The target is the bacterial putative xanthine dehydrogenase subunit A: MTETETHSDDNVLAQASAWADAGHKVALATVIETWGSAPRPVGSQLAIREDATFVGSVSGGCIEGDVVTRALDAIQSETPEVLEYGVADAMAWEVGLACGGKIRIYLEPLTVA

The starting antibody Fv, with each chain numbered sequentially: VH: QVQLQESGPGLVKPSETLSLTCTVSGFDVEYTLFHWVRQAPGKGLEWLGVIMASIQTEYNTPFTSRLTISVDTSKNQFSLKLSSVTAADTAVYYCARNYGRALAHWGQGTLVTVSS VL: EIVLTQSPDFQSVTPKEKVTITCRASQSVRNNLHWYQQKPDQSPKLLIKHASELVSGIPSRFSGSGSGTDFTLTINSLEAEDAATYYCQQHSFLYNTFGQGTKLEIK

Folding the sequences together gives this model.
Amino acid sequence: MTETETHSDDNVLAQASAWADAGHKVALATVIETWGSAPRPVGSQLAIREDATFVGSVSGGCIEGDVVTRALDAIQSETPEVLEYGVADAMAWEVGLACGGKIRIYLEPLTVA
Amino acid sequence: QVQLQESGPGLVKPSETLSLTCTVSGFDVEYTLFHWVRQAPGKGLEWLGVIMASIQTEYNTPFTSRLTISVDTSKNQFSLKLSSVTAADTAVYYCARNYGRALAHWGQGTLVTVSS
Amino acid sequence: EIVLTQSPDFQSVTPKEKVTITCRASQSVRNNLHWYQQKPDQSPKLLIKHASELVSGIPSRFSGSGSGTDFTLTINSLEAEDAATYYCQQHSFLYNTFGQGTKLEIK
């Protein structure tokens, strides 16, 4: 039997907790600091499940792919990481979505005691 | 379980645009990553690109000027458009989905022939 | 771009033999190296993820090892049904590449 799995963006932390309670390995990325015209405010979250399912956003499309990839690493290593992204990088114009400013993200696996 | 099915024309004329659709069941396309991979007859697998819902795409470098991957959440589909095709674009085209970092779910593939 | 080079391109093998296929990455991919089996006229099938994690439902005669740049797929006691082409694949910040493939045929 095949079912369509559905998810909610309304409360990222609640969704992450529900996944963890169901036994999935999960990582949570939280914007902890911003400088300049960062796309998303401090406290914005992205939850990533070990199968690469995700809900939420930390940058509105600028860096989500990198964060998801690093989250999968964090799930496997069971090690949190602080990530930094900024407009001053050599490729800032290629990220291009007025991700002006700098973002600091705390990435933490939730399936580790 | 997640199932993927490719569809589209099997024959495309040179210089035209190849257009394929992957229909997804068992998972909403807006919450994960989907890939296109192709295989020319007798050749190996060639990764074309990935779409992260309607948020972000990444393409294999040789295809950046010709390839567009997009998603239609209302139909639970994602699609591929490859412009200015030549005989070199004749291949079986697969759609695939991640489980973690690996491509765990694959469609059955559809052959597209580029011929006059 | 990370290039994956498999060796050998082709190998003729006898049932019950131990078979080893290698994949070398042009730069470190840590453990983000995955192995697929493709039988004629079929879609690729994931065998091993993260260099050494055997996928559920794959026979235990398959194993993987390595990290960084050098990876190995091993079939301990080959079976006739293992005649197929094998691919390695790496995943790096959304960008993916495949090795060129290794074809195994039964003698």

All structures and effects on binding described here were computed, not measured.

VH T32D with VL L94I was predicted to diminish binding greatly. In the starting design, VH T32 in CDR-H1 hydrogen-bonded to the backbone of target A52, and VL L94 in CDR-L3 rested against target G65. The variant could not be placed reliably, so its contacts were unknown. Aspartate lacks threonine's hydroxyl donor, which may have mattered, but the reshaped VL side chain could also have contributed.

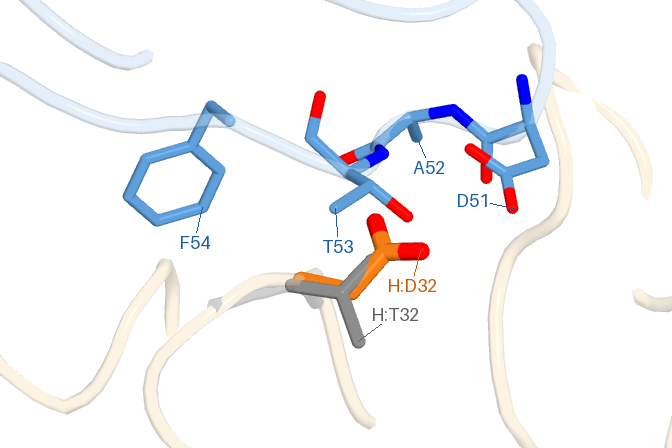
VH T32D overlaid on the starting pose, with the old side chain in gray, the new one in orange and target D51, A52, T53 and F54 in blue. In every panel, a dashed line is a polar contact in that particular model; the text goes by what most predictions agree on, which may be fewer bonds.

With VH S54N/Y99D/G100S, the modelled interaction got much weaker. VH S54 had no stable contact, but in CDR-H3, VH Y99 lay against target D51 and VH G100 made backbone-to-backbone hydrogen bonds with target E50 and D51. No dependable pose emerged. Plausibly, an aspartate beside those two acidic residues both removed aromatic packing and added repulsion.

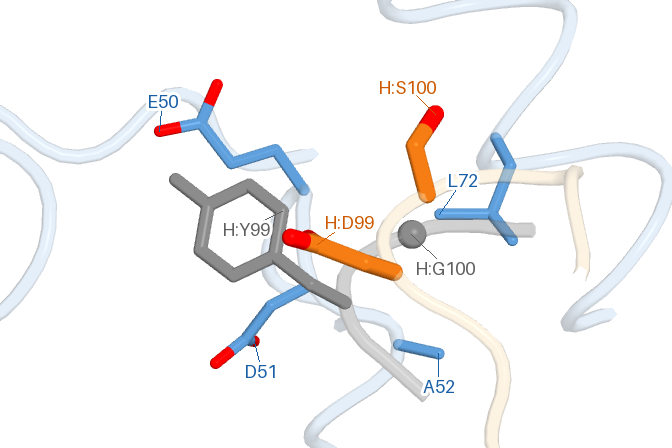
VH G100S and Y99D beside target E50, D51, A52 and L72.

VH A53V/Q56S reduced predicted binding. Both positions are in CDR-H2, where VH A53 had grazed target F54 and VH Q56 had hydrogen-bonded to the backbone of target G65. The new binding geometry was uncertain. Serine may have been too short to reach that backbone, or the branched valine too bulky for its place in the loop.

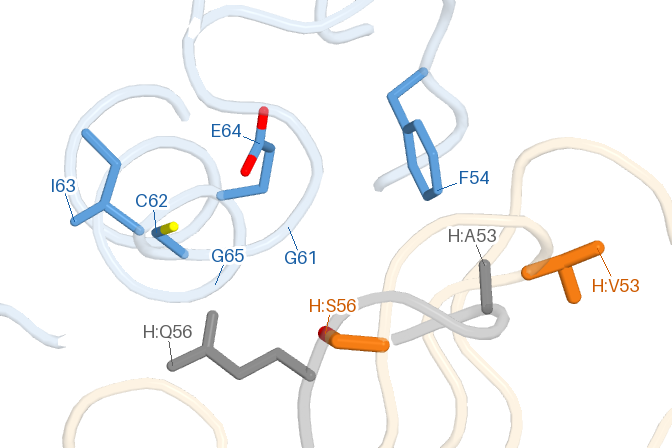
VH Q56S and A53V with target F54 and G61 through G65.

Combining VH G26L/Y99A with VL L94V was predicted to be strongly deleterious. VH G26 had only brushed target T2 and E5, whereas the other two changes trimmed side chains that packed against target D51 and G65. Lost packing is a reasonable guess, though there was no trustworthy pose to check it against.

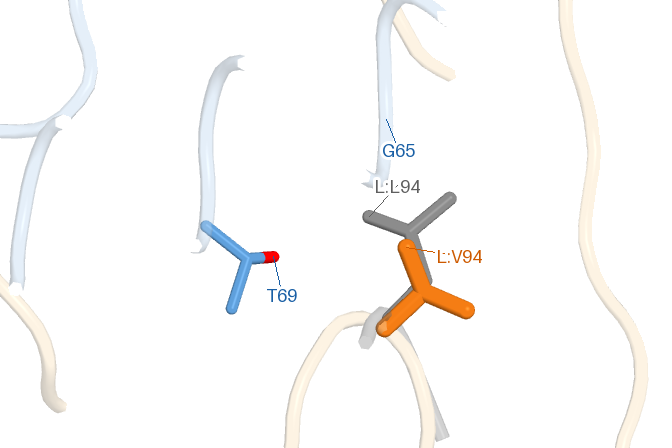
VL L94V superimposed on the starting pose, near target G65 and T69.

For VH M52R plus VL N32Y, predicted binding was sharply reduced. VH M52 had nestled against target F54, E64 and V68, while VL N32 made only glancing contact with target D73. The model did not settle on a pose. Despite the nearby glutamate, the nonpolar surface of target F54 and V68 probably made a poor home for arginine, although the added tyrosine could not be ruled out as a cause.

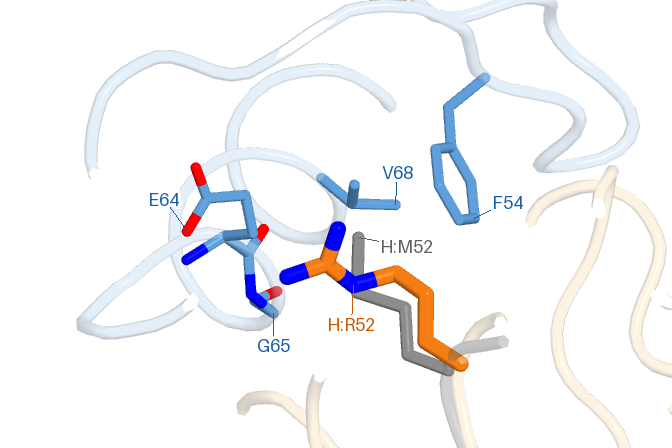
VH M52R placed on the starting pose among target F54, E64, G65 and V68.

VH G26R/I55E with VL L94V made the modelled interaction far weaker. VH I55 had packed against target F54 and G61, VL L94 had met target G65, and VH G26 was peripheral. The new contacts could not be assigned. A glutamate at VH 55 would exchange a hydrophobic contact for a charge near target E64, which is one possible explanation.

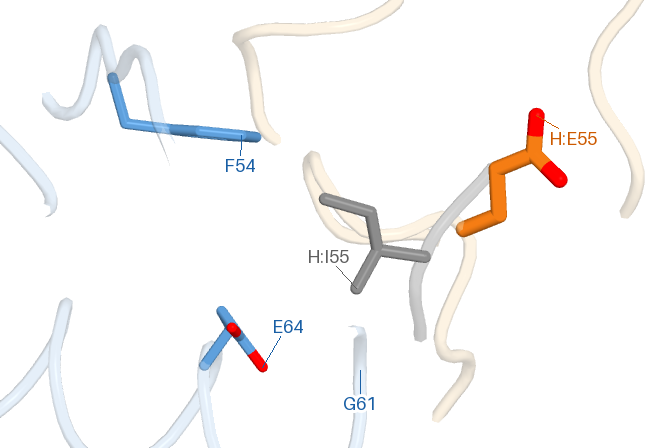
VH I55E overlaid on the starting pose, with target F54, G61 and E64.

The VH M52Y/A53V/Y99K variant was predicted to diminish binding severely. It put two bulkier residues next to target F54 and removed the ring that lay against target D51, and it yielded no reliable pose. Lysine might look like a natural partner for that aspartate, but any attraction was evidently too little to offset the rest.

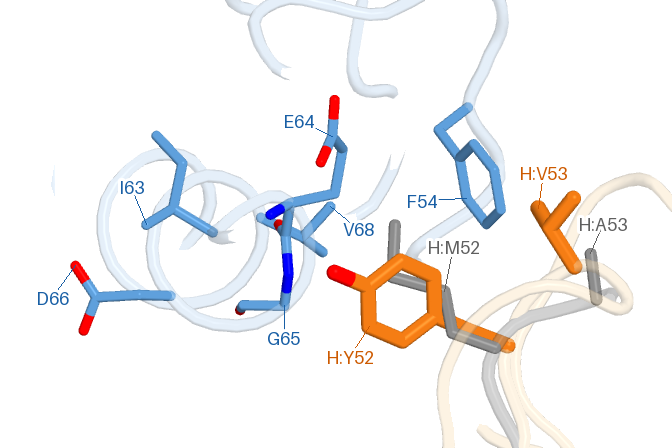
VH M52Y and A53V set on the starting pose, near target F54, I63 through D66 and V68.

VH F27Q/I55N/R101K left predicted binding essentially unchanged. VH Q27 traded the phenylalanine's packing against target E5 and T53 for a hydrogen bond to T53, while VH N55 lost the contacts with target F54 and G61. VH K101 kept the salt bridge to target D73 and the packing against L72, and also met T69. Elsewhere, VH Q56 gained a hydrogen bond to the backbone of target E64. Gains and losses apparently cancelled, and the starting design remained the current lead.

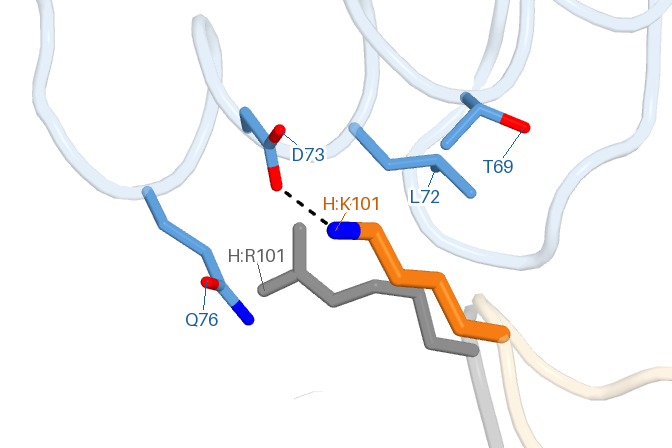
VH R101K facing target T69, L72, D73 and Q76.

With VH D28Y/Y99N, predicted binding was greatly reduced. VH D28 had only skimmed target E5 and T6, so losing the packing of VH Y99 against target D51 is the more obvious suspect. Without a credible pose, however, interference from the new CDR-H1 tyrosine remained possible.

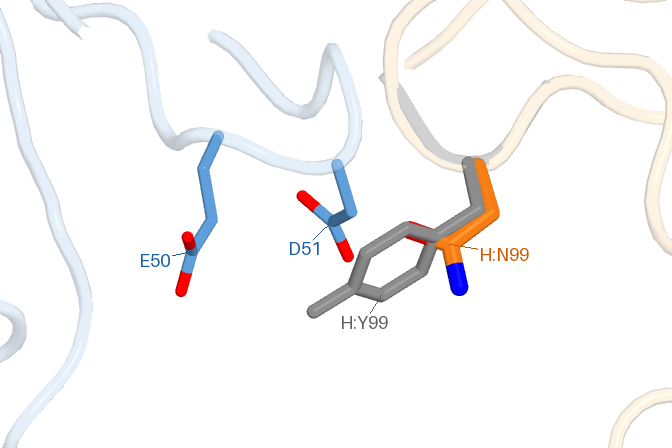
VH Y99N next to target E50 and D51.

VH A53G/Q56E together with VL F93G was predicted to boost binding. Where the glutamine had hydrogen-bonded to the backbone of target G65, VH E56 reached the backbones of both E64 and G65. These lie near the start of a target helix, where exposed NH groups typically welcome a carboxylate. VH G53 still grazed target F54, although VH I55 stopped packing against it. VL G93 gave up the contact with target D66 and only brushed T69. The glutamate offers the clearest rationale, but its effect was not isolated. All three changes were carried forward in the current lead.

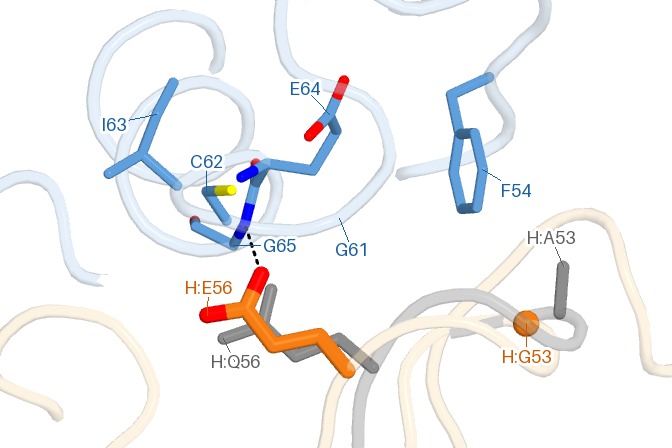
VH Q56E and A53G alongside target F54 and G61 through G65.

On that background, VH E56S/Y99E weakened the modelled interaction. VH S56 touched target G61 but lost the hydrogen bonds to the E64 and G65 backbone, and VH E99 hardly reached target D51, against which the tyrosine had packed. VH I55 regained its contact with target F54, which apparently did not make up for those losses.

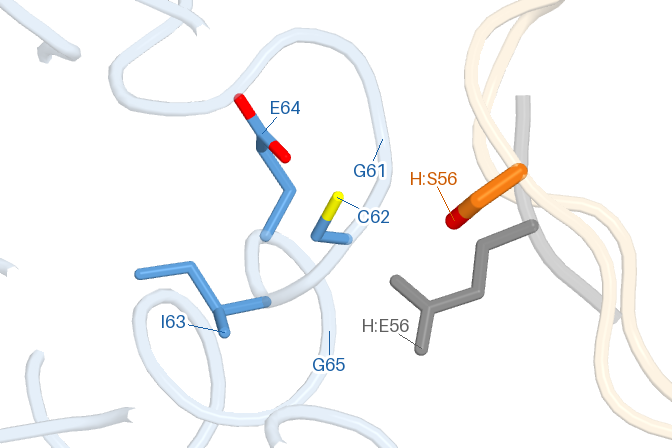
VH E56S beside target G61 through G65.

VH M52L/G100S was predicted to be beneficial. VH L52 covered the same target residues as methionine had, F54, E64 and V68, perhaps with the advantage of a less flexible hydrophobic side chain. VH S100 kept the backbone hydrogen bond with target E50 but not the one with D51. Farther away, VL H50 gained a hydrogen bond to target Q76, and VH R101 lost its packing against target L72. These mixed shifts did not clearly explain the gain. Both changes joined the current lead, which also showed that VH G100S, part of an earlier losing variant, was acceptable in other company.

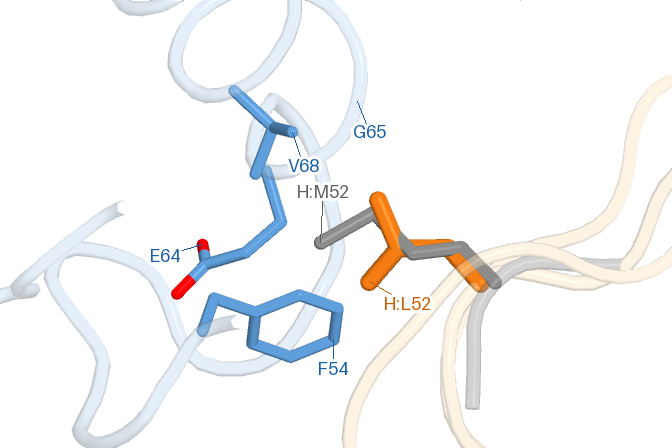
VH M52L among target F54, E64, G65 and V68.

After the CDR-H1 changes VH E30R/Y31Q/L33I, predicted binding was reduced. VH Q31 preserved the backbone-to-backbone hydrogen bond with target F54 but lost the tyrosine's packing against target H7 and V55. VH positions 30 and 33 stayed in marginal contact, the former with target F54 and the latter with A52 and V68, while VH R101 recovered its contact with target L72. The missing ring seems the likeliest cause.

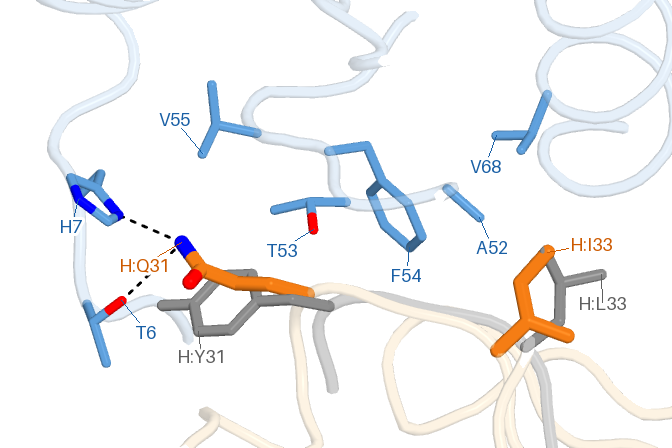
VH Y31Q and L33I with target T6, H7, A52 through V55 and V68.

VH F27G/I55N was predicted to be highly deleterious. In the current lead, VH F27 lay against target T53 and VH I55 against target G61 and E64. Neither replacement held a lasting contact, and VH Y31 also came away from target H7 and V55. Since VH I55N had appeared in a neutral variant, the glycine may have done more of the harm by loosening CDR-H1, though the backgrounds differed.

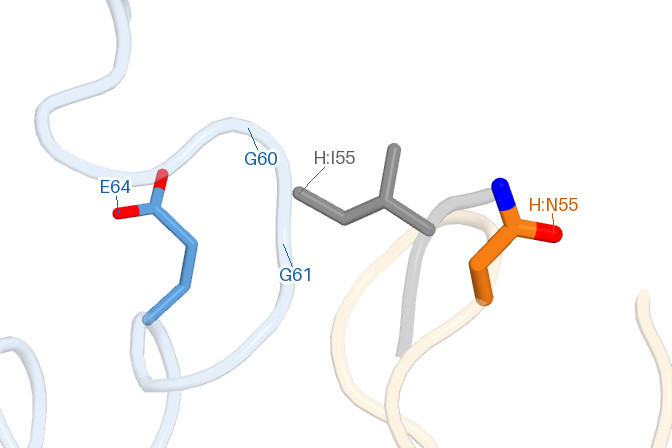
VH I55N near target G60, G61 and E64.

For VH S54N/Y99D/A104G, the modelled interaction got much weaker. VH positions 54 and 104 had no persistent target contact before or after. In the current lead, VH Y99 hydrogen-bonded to target E50 and packed against E50 and D51, whereas the aspartate merely grazed D51. VH R101 also lost a hydrogen bond to the backbone of target T69, and VL R30 lost a salt bridge to target D73. An acid facing an acidic loop, possibly helped by a more flexible CDR-H3, may have unsettled the wider interface.

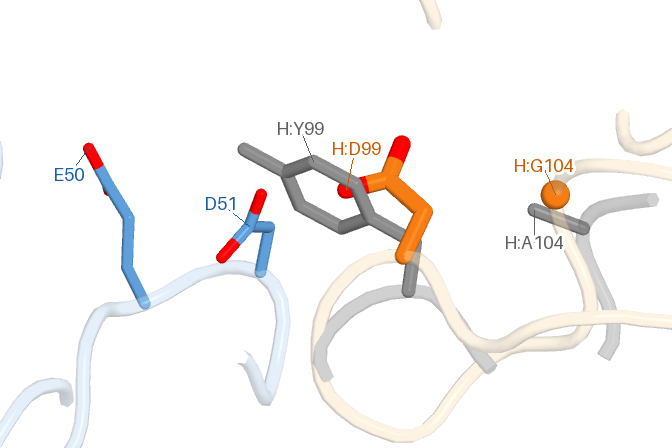
VH Y99D and A104G with target E50 and D51.

VH T32L/Y99K greatly reduced predicted binding. Leucine has no hydroxyl to hydrogen-bond to the backbone of target A52, and lysine lacks the flat ring that had rested on target E50 and D51. With the pose unresolved, either loss could have been responsible. Once again, a positive charge at VH 99 did not rescue the variant.

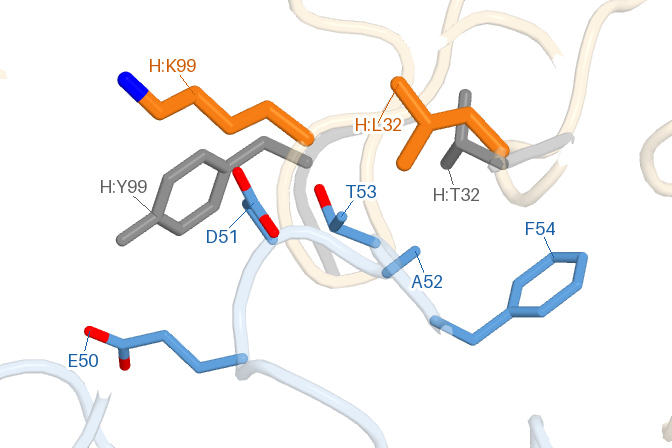
VH T32L and Y99K overlaid on the current lead's pose, beside target E50 through F54.

Pairing VH F27Y with VL E53F was predicted to diminish binding markedly. VH F27 had packed against target T53, and VL E53 in CDR-L2 had only brushed target Q76. No reliable pose was obtained, and the old contacts did not explain so large an effect from an added hydroxyl and a peripheral change.

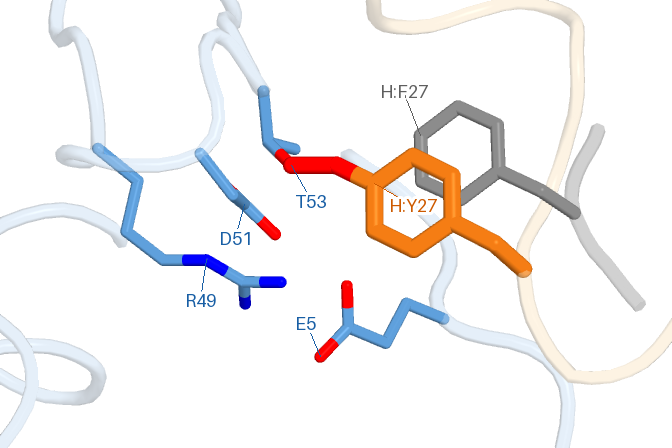
VH F27Y superimposed on the current lead's pose, with target E5, R49, D51 and T53.

VL R30Y/H50W made the modelled interaction far weaker. VL W50 retained the histidine's hydrogen bond and packing with target Q76, but VL Y30 offered nothing in place of the arginine's salt bridge to target D73. VH Y31 also lost its packing against target H7 and V55, and VH E56 its bond to the target E64 backbone. New contacts formed between VH I55 and target F54, VH R97 and the target D51 backbone, and VL L94 and target T69. The missing salt bridge probably mattered, though the larger tryptophan may also have shifted the Fv.

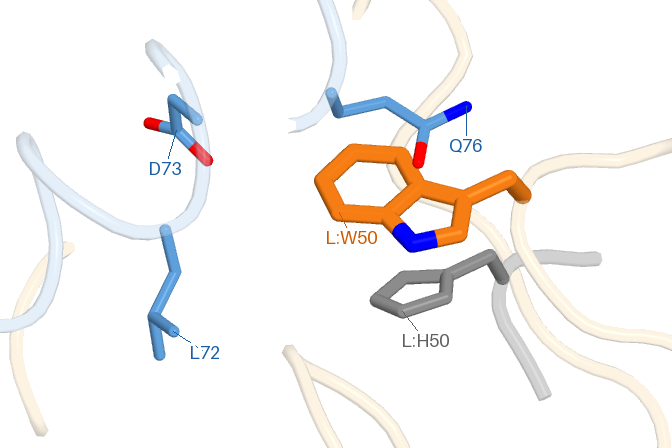
VL H50W facing target L72, D73 and Q76.

The best design overall carried VH M52L/A53G/Q56E/G100S and VL F93G. Its predicted binding was much improved over the start, and its interface was modelled with moderate confidence.

Its sequence: VH: QVQLQESGPGLVKPSETLSLTCTVSGFDVEYTLFHWVRQAPGKGLEWLGVILGSIETEYNTPFTSRLTISVDTSKNQFSLKLSSVTAADTAVYYCARNYSRALAHWGQGTLVTVSS VL: EIVLTQSPDFQSVTPKEKVTITCRASQSVRNNLHWYQQKPDQSPKLLIKHASELVSGIPSRFSGSGSGTDFTLTINSLEAEDAATYYCQQHSGLYNTFGQGTKLEIK

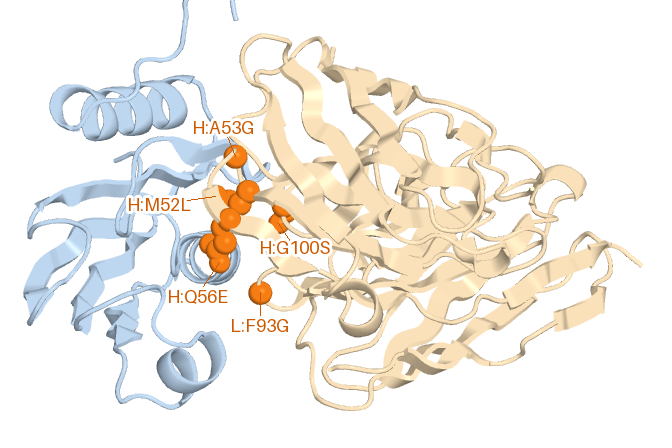
The whole final complex, with the target in pale blue, the binder in pale orange and the side chains that differ from the start as orange spheres.

For this target, the predictions favored a hydrophobic side chain of moderate size, such as leucine, at VH 52 against target F54 and V68, with isoleucine at VH 55 and a glutamate at VH 56 long enough to reach the backbone of target E64 and G65. Glycine was accommodated at VH 53 and VL 93. In CDR-H1, they favored aromatic packing by VH F27 against target T53 and by VH Y31 against target H7 and V55, plus the small hydroxyl-bearing VH T32 at the target A52 backbone. Glutamine at VH 27 was tolerated in one combination.

The acidic target loop at E50 and D51 was best matched by a tyrosine at VH 99, a salt bridge from VH R97 and a backbone hydrogen bond from VH S100. Along the target helix, D73 paired with the basic VH R101 and VL R30 and the polar VL N32, while target Q76 hydrogen-bonded with VL N31 and H50.

The predictions disfavored variants that replaced VH Y99, whatever the new charge, as well as those that replaced VH Y31, VH T32 or VL R30, put arginine or tyrosine at VH 52, put glycine or tyrosine at VH 27, or shortened VH 56 to serine. Every variant combined several changes, so these preferences for single positions remain inferences.